A glutamate on a helix of the target, a Nudix hydrolase domain-containing protein, sits with a cluster of binder arginines gathered around it. Elsewhere on the site the charges are reversed, and the target's arginines and lysines face acidic side chains on the binder, an 84-residue helical miniprotein.

Target sequence: MYKVFVNDRPIIFTSSLKNEENYPVLKIKDIVIRRIINQVKTGKLKGVYLYSKTLELDWQSFCEDYNMIKAGGGLVCNQKKELLFIFRARKWDLPKGRIHQNENIEETAIREVEEECGISGVSIKKFLLNTYHFYYHERKLRLKKIYWYLMYTDYSGKLTPLSEEGIKRVQFKNPIQVSTALQNTYANVRSVLKEYYKLKE

Starting design: GVDERRAEFVADIAQLQREIPELAAELAAAGTKKDKDTWGDRIFRIQKRIAMLQRILAGEISDEADDNDTTDDIDDEFERRAAQ

A model of the two together, with the target as the first chain:
């Protein structure tokens, strides 16, 4: 199953007929994908399941058709078990950014966390999940895949928001503060936290 | 609201403009090529962000252009050009 967000509304690629959400189910072979993306973007569809018996092939074709861009980010835990958030564009988010030439995605994830938050000593503990979303840039639809890693740091110094990226605040949050931040965030960030909380079970 | 977002963009521009002289002083004091490149890159990115916010306020581009994804694309394009 692959979940792609458009304006925080999901397009769910699935090979299952047993679905948790009450969204329309459409066969991927019977639809024009660009039209479905636009209907989800505008809110004509609050969400949709795209059913396929050959899910992996259709998913790979979809990713190729939209020239998927790779990014890396982190859910950073400190010694106090607090989680690192950034505040940008009036929302709480996790630090992340696009892959550069001559680096791998893990290097990207660490670099973006350290640059955006002004911290050091960050290490990857494990891969969490990939998230996918569309956004518009210069009237072109762009598909972004974000590799999310659980990270740890012993850093206890000053946090410095990267103002040139529009980041206004950087904060390690305790569990109560995390719960509050998740009320004003992106669907992808909620997915990352849901995956993290599964590890705690 | 719209008015709150516009006020925020105006305040952001003012703050970014105040950072430029401080970074320019760091650039002028830098003793290594690496440090000069670092401070120079930061000033350039601030100037690009100011220009983007000004275009939003002038109605030349959508206020949705101020998002994490769009800024990432602009910065990545700059990095690729600088590396060539």
């Amino acid at each position: 199953m692959y979940k792609v967000f458009v304006n925080d509304r999901p397009i769910i690629f699935t090979s299952s007929l047993k679905n948790e959400e009450n969204y329309p189910v459409l066969k991927i072979k019977d639809i024009v994908i660009r039209r479905i993306i636009n209907q989800v973007k505008t809110g004509k569809l609050k969400g949709v399941y795209l059913y396929s018996k050959t899910l992996e092939l259709d998913w790979q074709s979809f990713c190729e058709d939209y020239n998927m861009i790779k990014a890396g980010g982190g859910l950073v835990c400190n010694q106090k078990k607090e989680l690192l958030f950034i505040f940008r564009a009036r929302k709480w988010d996790l630090p992340k950014g696009r892959i550069h030439q001559n680096e791998n995605i893990e290097e990207t994830a660490i670099r973006e966390v350290e640059e955006e938050c002004g911290i050091s000593g960050v290490s990857i503990k494990k891969f969490l999940l990939n998230t996918y979303h569309f956004y518009y840039h210069e009237r072109k639809l762009r598909l972004k895949k974000i590799y999310w890693y659980l990270m740890y740091t012993d850093y206890s110094g000053k946090l410095t928001p990267l103002s040139e990226e529009g980041i206004k605040r950087v904060q390690f949050k305790n569990p109560i503060q995390v719960s509050t931040a998740l009320q004003n965030t992106y669907a992808n960030v909620r997915s990352v936290l849901k995956e993290y909380y599964k590890l705690k079970e | 609201g719209v008015d709150e977002r516009r006020a925020e963009f105006v305040a952001d521009i003012a703050q970014l403009q105040r950072e430029i002289p401080e970074l320019a002083a760091e650039l002028a004091a830098a003793g290594t090529k690496k440090d000069k490149d670092t401070w120079g890159d930061r000033i350039f990115r601030i100037q690009k962000r100011i220009a983007m916010l000004q275009r939003i306020l002038a109605g030349e581009i959508s206020d949705e252009a101020d998002d994490n994804d769009t800024t990432d694309d602009i910065d990545d394009e700059f990095e690729r050009r600088a590396a060539q």

That glutamate is target E164, and the binder's helix 2 lies against it. Helix 1 reaches target S163 and K168, while helix 4 and the loop before it meet target R98, Y135 and K144. All structures and binding outcomes here are computed predictions, not measurements. Each design is compared with the baseline, meaning the best design so far.

Is D69E likely to strengthen binding?

Result: No, it is predicted to weaken it. Binder D69, in the loop before helix 4, hydrogen-bonds to target H133, rests against H133 and Y135, and forms a salt bridge with K144. Glutamate keeps the charge and adds a methylene, yet this design cannot be placed reliably on the target, so the cause is unclear. The starting design remains the baseline.

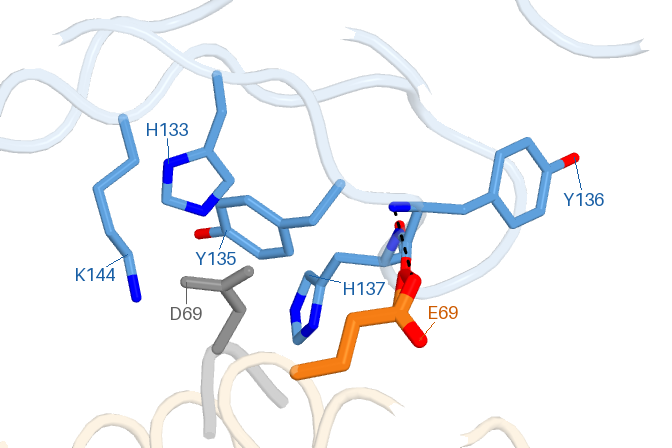
D69E, with the old side chain in gray, the new one in orange, and target H133, Y135, Y136, H137 and K144 in blue. These views use one predicted model apiece and draw its polar contacts as dashes; the text follows the consensus of the predictions, so the two can differ.

Does I46S make a better binder, a worse one or an equivalent one?

Result: A better binder, by prediction. On helix 2, isoleucine presses against target E164, whereas serine only grazes it. A bulky hydrocarbon may be a poor neighbor for a carboxylate that needs room and water around it. I46S joins the baseline.

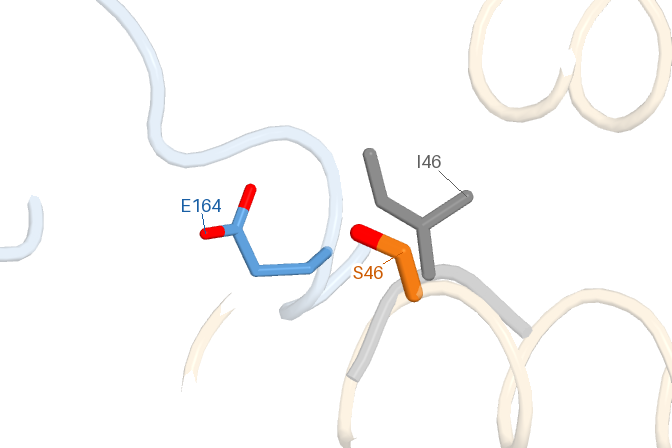
I46S beside target E164.

Should D41R be a priority when choosing which binders to make?

Result: Yes, predicted binding rises. Aspartate at this helix 2 position has no lasting partner on the target, while arginine reaches over to lie against target H100. That contact may outweigh what helix 4 gives up: binder D73's salt bridge to target R98 and binder E79's hydrogen bond to target H100. D41R is carried forward.

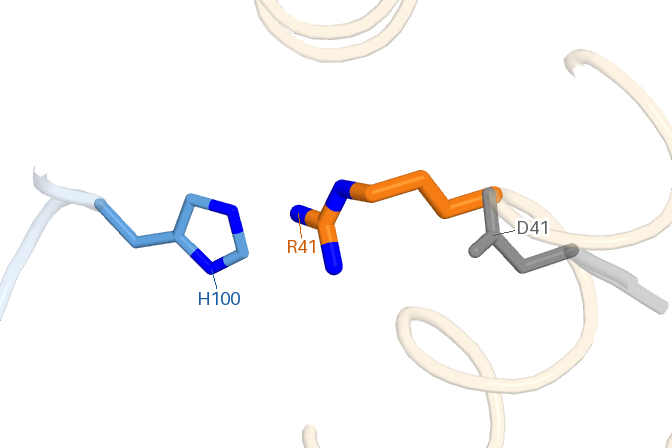
D41R with target H100.

What is the likely effect of D76I?

Result: A gain in modelled binding. D76, on helix 4, lies against target R98 and forms salt bridges with R98 and R142. Isoleucine keeps only the packing, and binder R41 ends up near the like charge of target R98. Arginine has a long hydrocarbon stem, and covering it may be worth more here than ion pairs that compete with water. The baseline is now I46S+D41R+D76I.

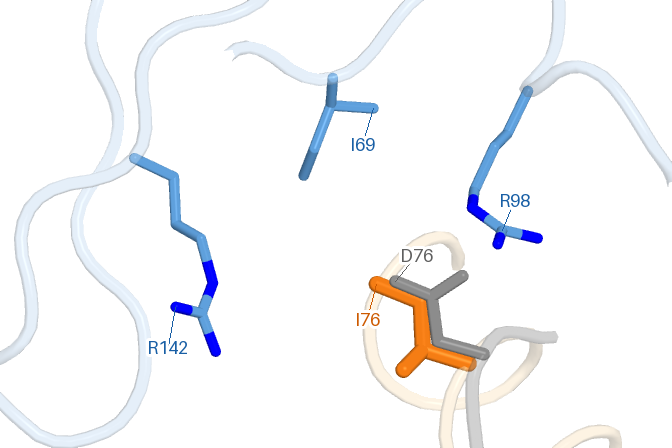
D76I among target I69, R98 and R142.

Is R49K+N68Q+D75G tolerated without loss of affinity?

Result: No, predicted affinity drops sharply. On helix 2, lysine loses R49's packing against target E164 and G166 but stays near the positive R88. On helix 3, glutamine trades N68's hydrogen bond to target D93 for bonds to K96 and E116, plus contact with R88. Glycine removes D75's light touch on target R98 and H100 and may loosen helix 4. No single mutation can be blamed from this design, and none is kept.

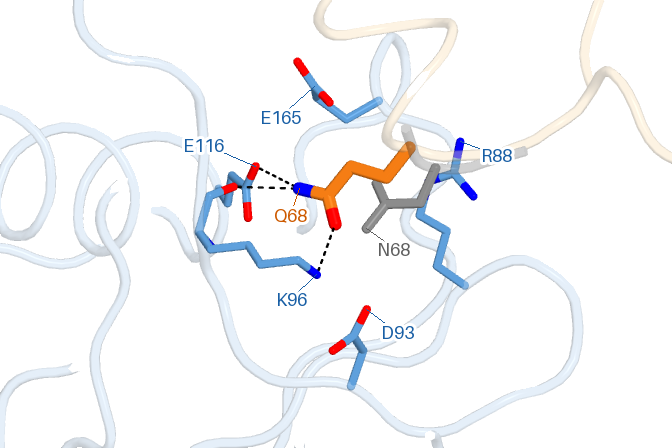
N68Q with target R88, D93, K96, E116 and E165.

Is S46A likely to improve binding?

Result: No, the prediction is neutral. Alanine brushes target E164 just as serine does, and a new hydrogen bond from binder D75 to target H100 brings no evident benefit. Serine's advantage over isoleucine therefore seems to come from its size more than its hydroxyl. S46 stays.

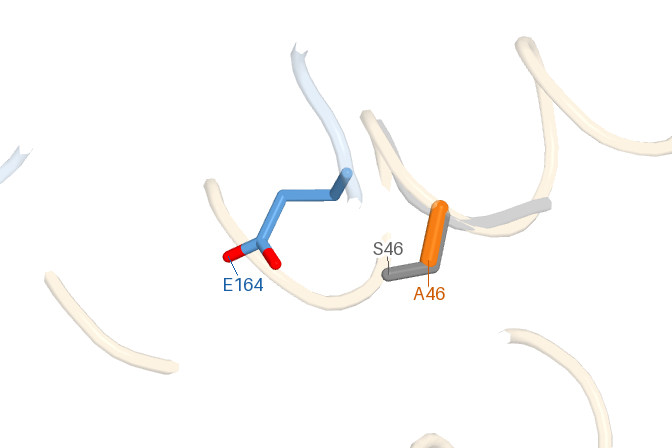
S46A next to target E164.

How does R49N compare: better, worse or equivalent?

Result: A far worse binder in the prediction. Asparagine hydrogen-bonds to the backbone of target E164 but gives up arginine's packing across E164 and G166, and binder L16 loses contact with target S163. Arginine's reach and flat guanidinium group appear to matter, even with target R88 close by. That would also fit the loss in the design containing R49K. The baseline keeps R49.

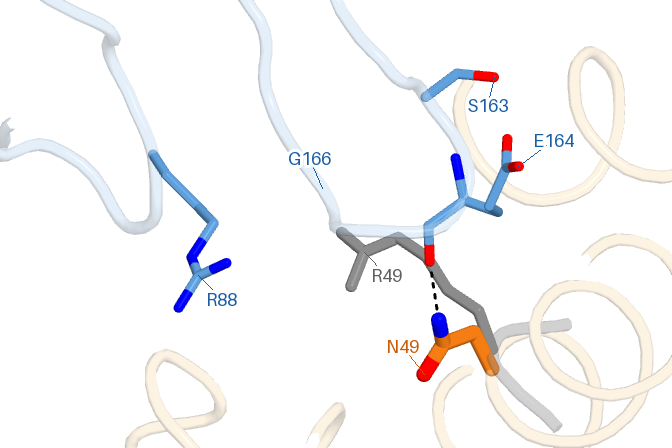
R49N with target R88, S163, E164 and G166.

Does E8Y+R41T+D69L deserve priority among binders to make?

Result: No, expected binding falls steeply. In the baseline, E8 on helix 1 pairs with target K168, binder R41 leans on target H100, and binder D69 engages target H133, Y135 and K144. The mutated binder has no dependable modelled position, so its contacts cannot show which change does the damage. All three mutations are dropped.

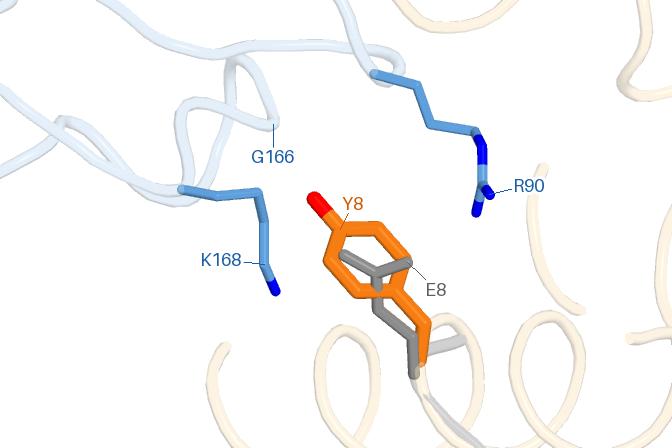
E8Y, with the variant laid onto the earlier design's pose, near target R90, G166 and K168.

What is D72E likely to do?

Result: It lowers predicted binding. D72, on helix 4, sits against target R98 and forms a salt bridge with K144. Glutamate keeps both interactions and adds packing against K144, but the neighboring binder D73 loses its hydrogen bond to target Y135. The longer side chain may nudge the helix out of position, so D72 is retained.

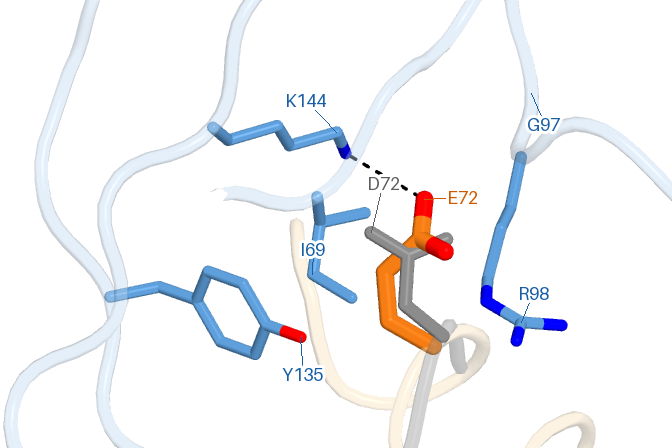
D72E among target I69, G97, R98, Y135 and K144.

Can the binder take D67L without losing affinity?

Result: No, computed affinity falls. D67, on helix 3, only skims target R88, and leucine finds no stable partner. Nearby, binder D66 loses its salt bridge to target R88 and binder N68 its hydrogen bond to target D93. The cost may be indirect, a rearrangement that new contacts such as binder T70 against target H137 do not repay. D67 stays.

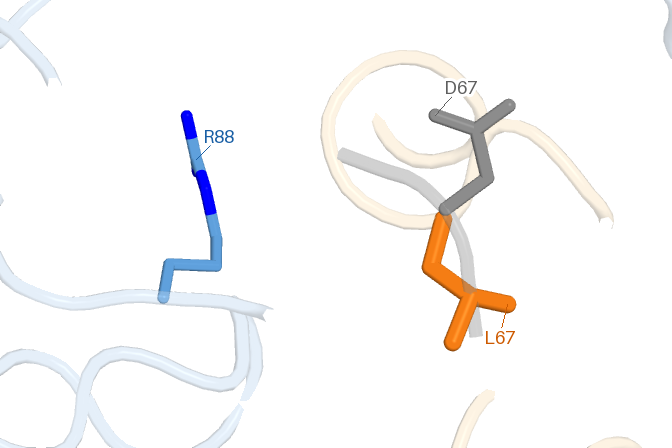
D67L near target R88.

Is S46R likely to tighten binding?

Result: No, it is predicted to weaken it greatly. Where serine hardly reaches target E164, arginine lies against it and forms a salt bridge, as binder R45 now does too. However, binder L16 comes away from target E164, and binder R41 from target H100. Taken with isoleucine, serine and alanine, this suggests that bulk at position 46 crowds the interface even when the charge is complementary. The baseline keeps serine.

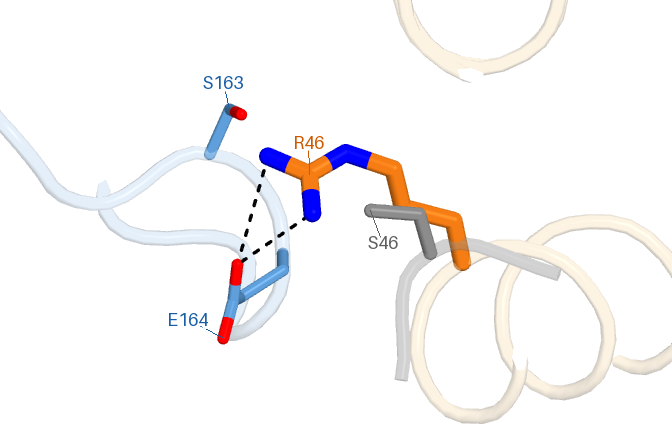
S46R with target S163 and E164.

Is the E19N design better, worse or equivalent?

Result: Equivalent in predicted binding. On helix 1, either side chain hydrogen-bonds to target S163. Asparagine also removes a negative charge close to target E164, but that repulsion apparently costs little. E19 remains.

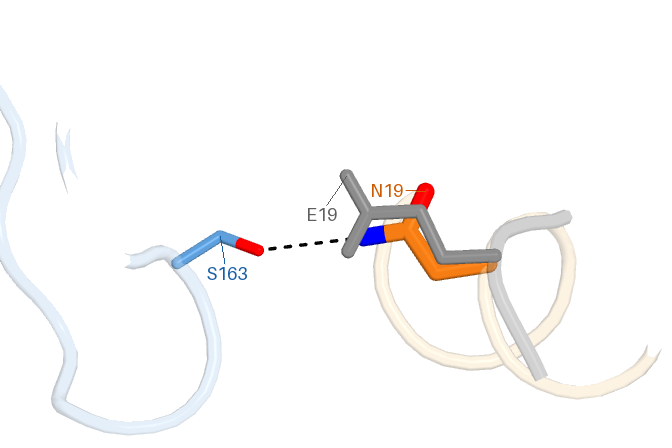
E19N beside target S163.

Should T70S move up the list of binders to make?

Result: There is no particular reason, as expected binding is about the same. Threonine in this loop makes glancing contact with target Y136 and H137, while serine hydrogen-bonds to target R88 instead. Such a bond may gain little over the one to water that it replaces. The baseline is unchanged.

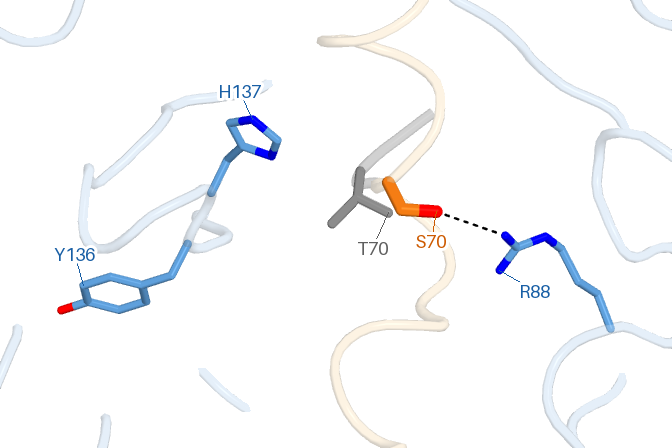
T70S with target R88, Y136 and H137.

What is the likely effect of D69L alone?

Result: No real change in predicted binding. Leucine gives up aspartate's contacts with target H133, Y135 and K144, settles against E165, and hydrogen-bonds to R88 through its own backbone. The loop seems to have an alternative arrangement of similar worth. The steep loss with E8Y+R41T+D69L thus points to the other mutations, or to the combination. D69L is not adopted.

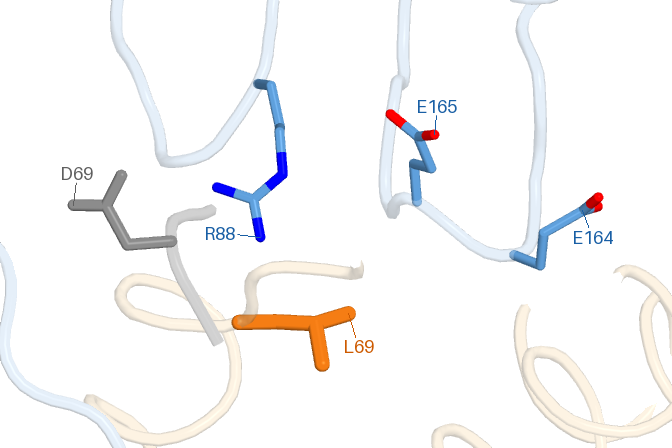
D69L, with the old binder laid onto the new pose, near target R88, E164 and E165.

Is D12Q+D69F+D73Q tolerated without loss of affinity?

Result: Yes, and predicted affinity even improves. On helix 1, Q12 lets go of aspartate's salt bridge to target K168. In the loop, F69 leaves target H133, Y135 and K144 to rest on E165. On helix 4, Q73 keeps the hydrogen bond to target Y135 and contact with H137, but loses the salt bridge to R142.

Meanwhile, binder D67 gains a salt bridge to target R90, binder D66 a backbone hydrogen bond to target R88, and binder T70 a contact with target Y135. This reseating may explain the gain, though the credit belongs to the mutations as a set. All three enter the baseline.

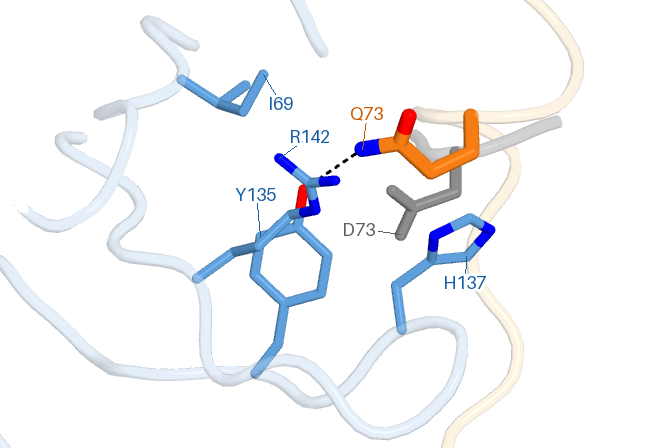
D73Q among target I69, Y135, H137 and R142.

Is E8H likely to strengthen binding?

Result: No, modelled binding weakens. Histidine touches and hydrogen-bonds to target K168 but, being mostly uncharged, does not replace glutamate's salt bridge. That pairing may matter especially now that binder position 12 is neutral. Binder D66 also loses its hold on target R88. E8 is kept.

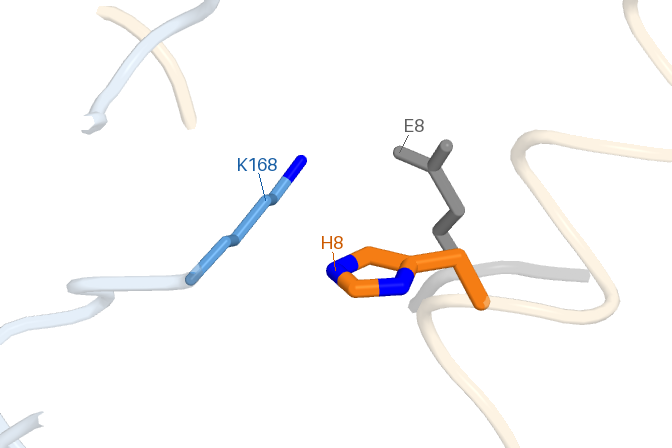
E8H facing target K168.

The best design overall is D12Q+D41R+I46S+D69F+D73Q+D76I. It is predicted to bind far better than the start, and its interface is modelled with confidence.

Final design: GVDERRAEFVAQIAQLQREIPELAAELAAAGTKKDKDTWGRRIFRSQKRIAMLQRILAGEISDEADDNFTTDQIDIEFERRAAQ

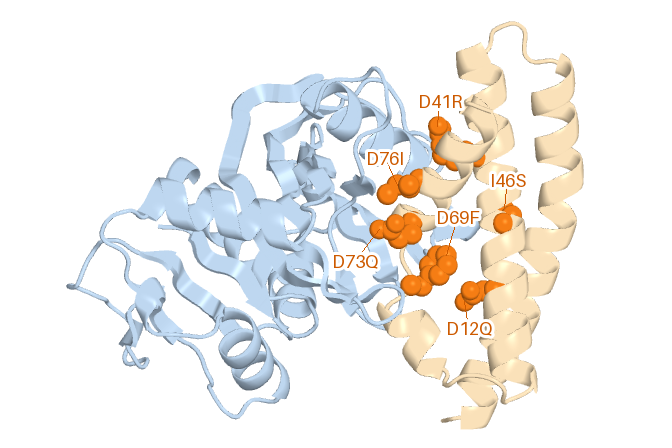
The whole final complex, with the target in pale blue, the binder in pale orange, and side chains that differ from the start as orange spheres.

Around target E164, the predictions favor arginine at binder position 49 and a small residue, serine or alanine, at 46. Binder R42 and R45 pair with target E164 and E165, though neither is varied here. Arginine at 41 extends helix 2's reach to target H100. On helix 1, glutamate at 8 suits target K168, and either glutamate or asparagine at 19 serves target S163.

On helix 4, the predictions favor the short aspartate at 72 for target K144 and a hydrophobic isoleucine at 76 against target R98, with aspartate kept at 67 on helix 3. Phenylalanine at 69 and glutamines at 12 and 73 are supported only as a group. The changes to avoid are bulk at 46, a shorter side chain at 49, histidine at 8, leucine at 67, and the seemingly mild swap of aspartate for glutamate at 69 or 72. Charged as this site is, predicted binding appears to depend as much on how a side chain fits as on whether it makes a salt bridge.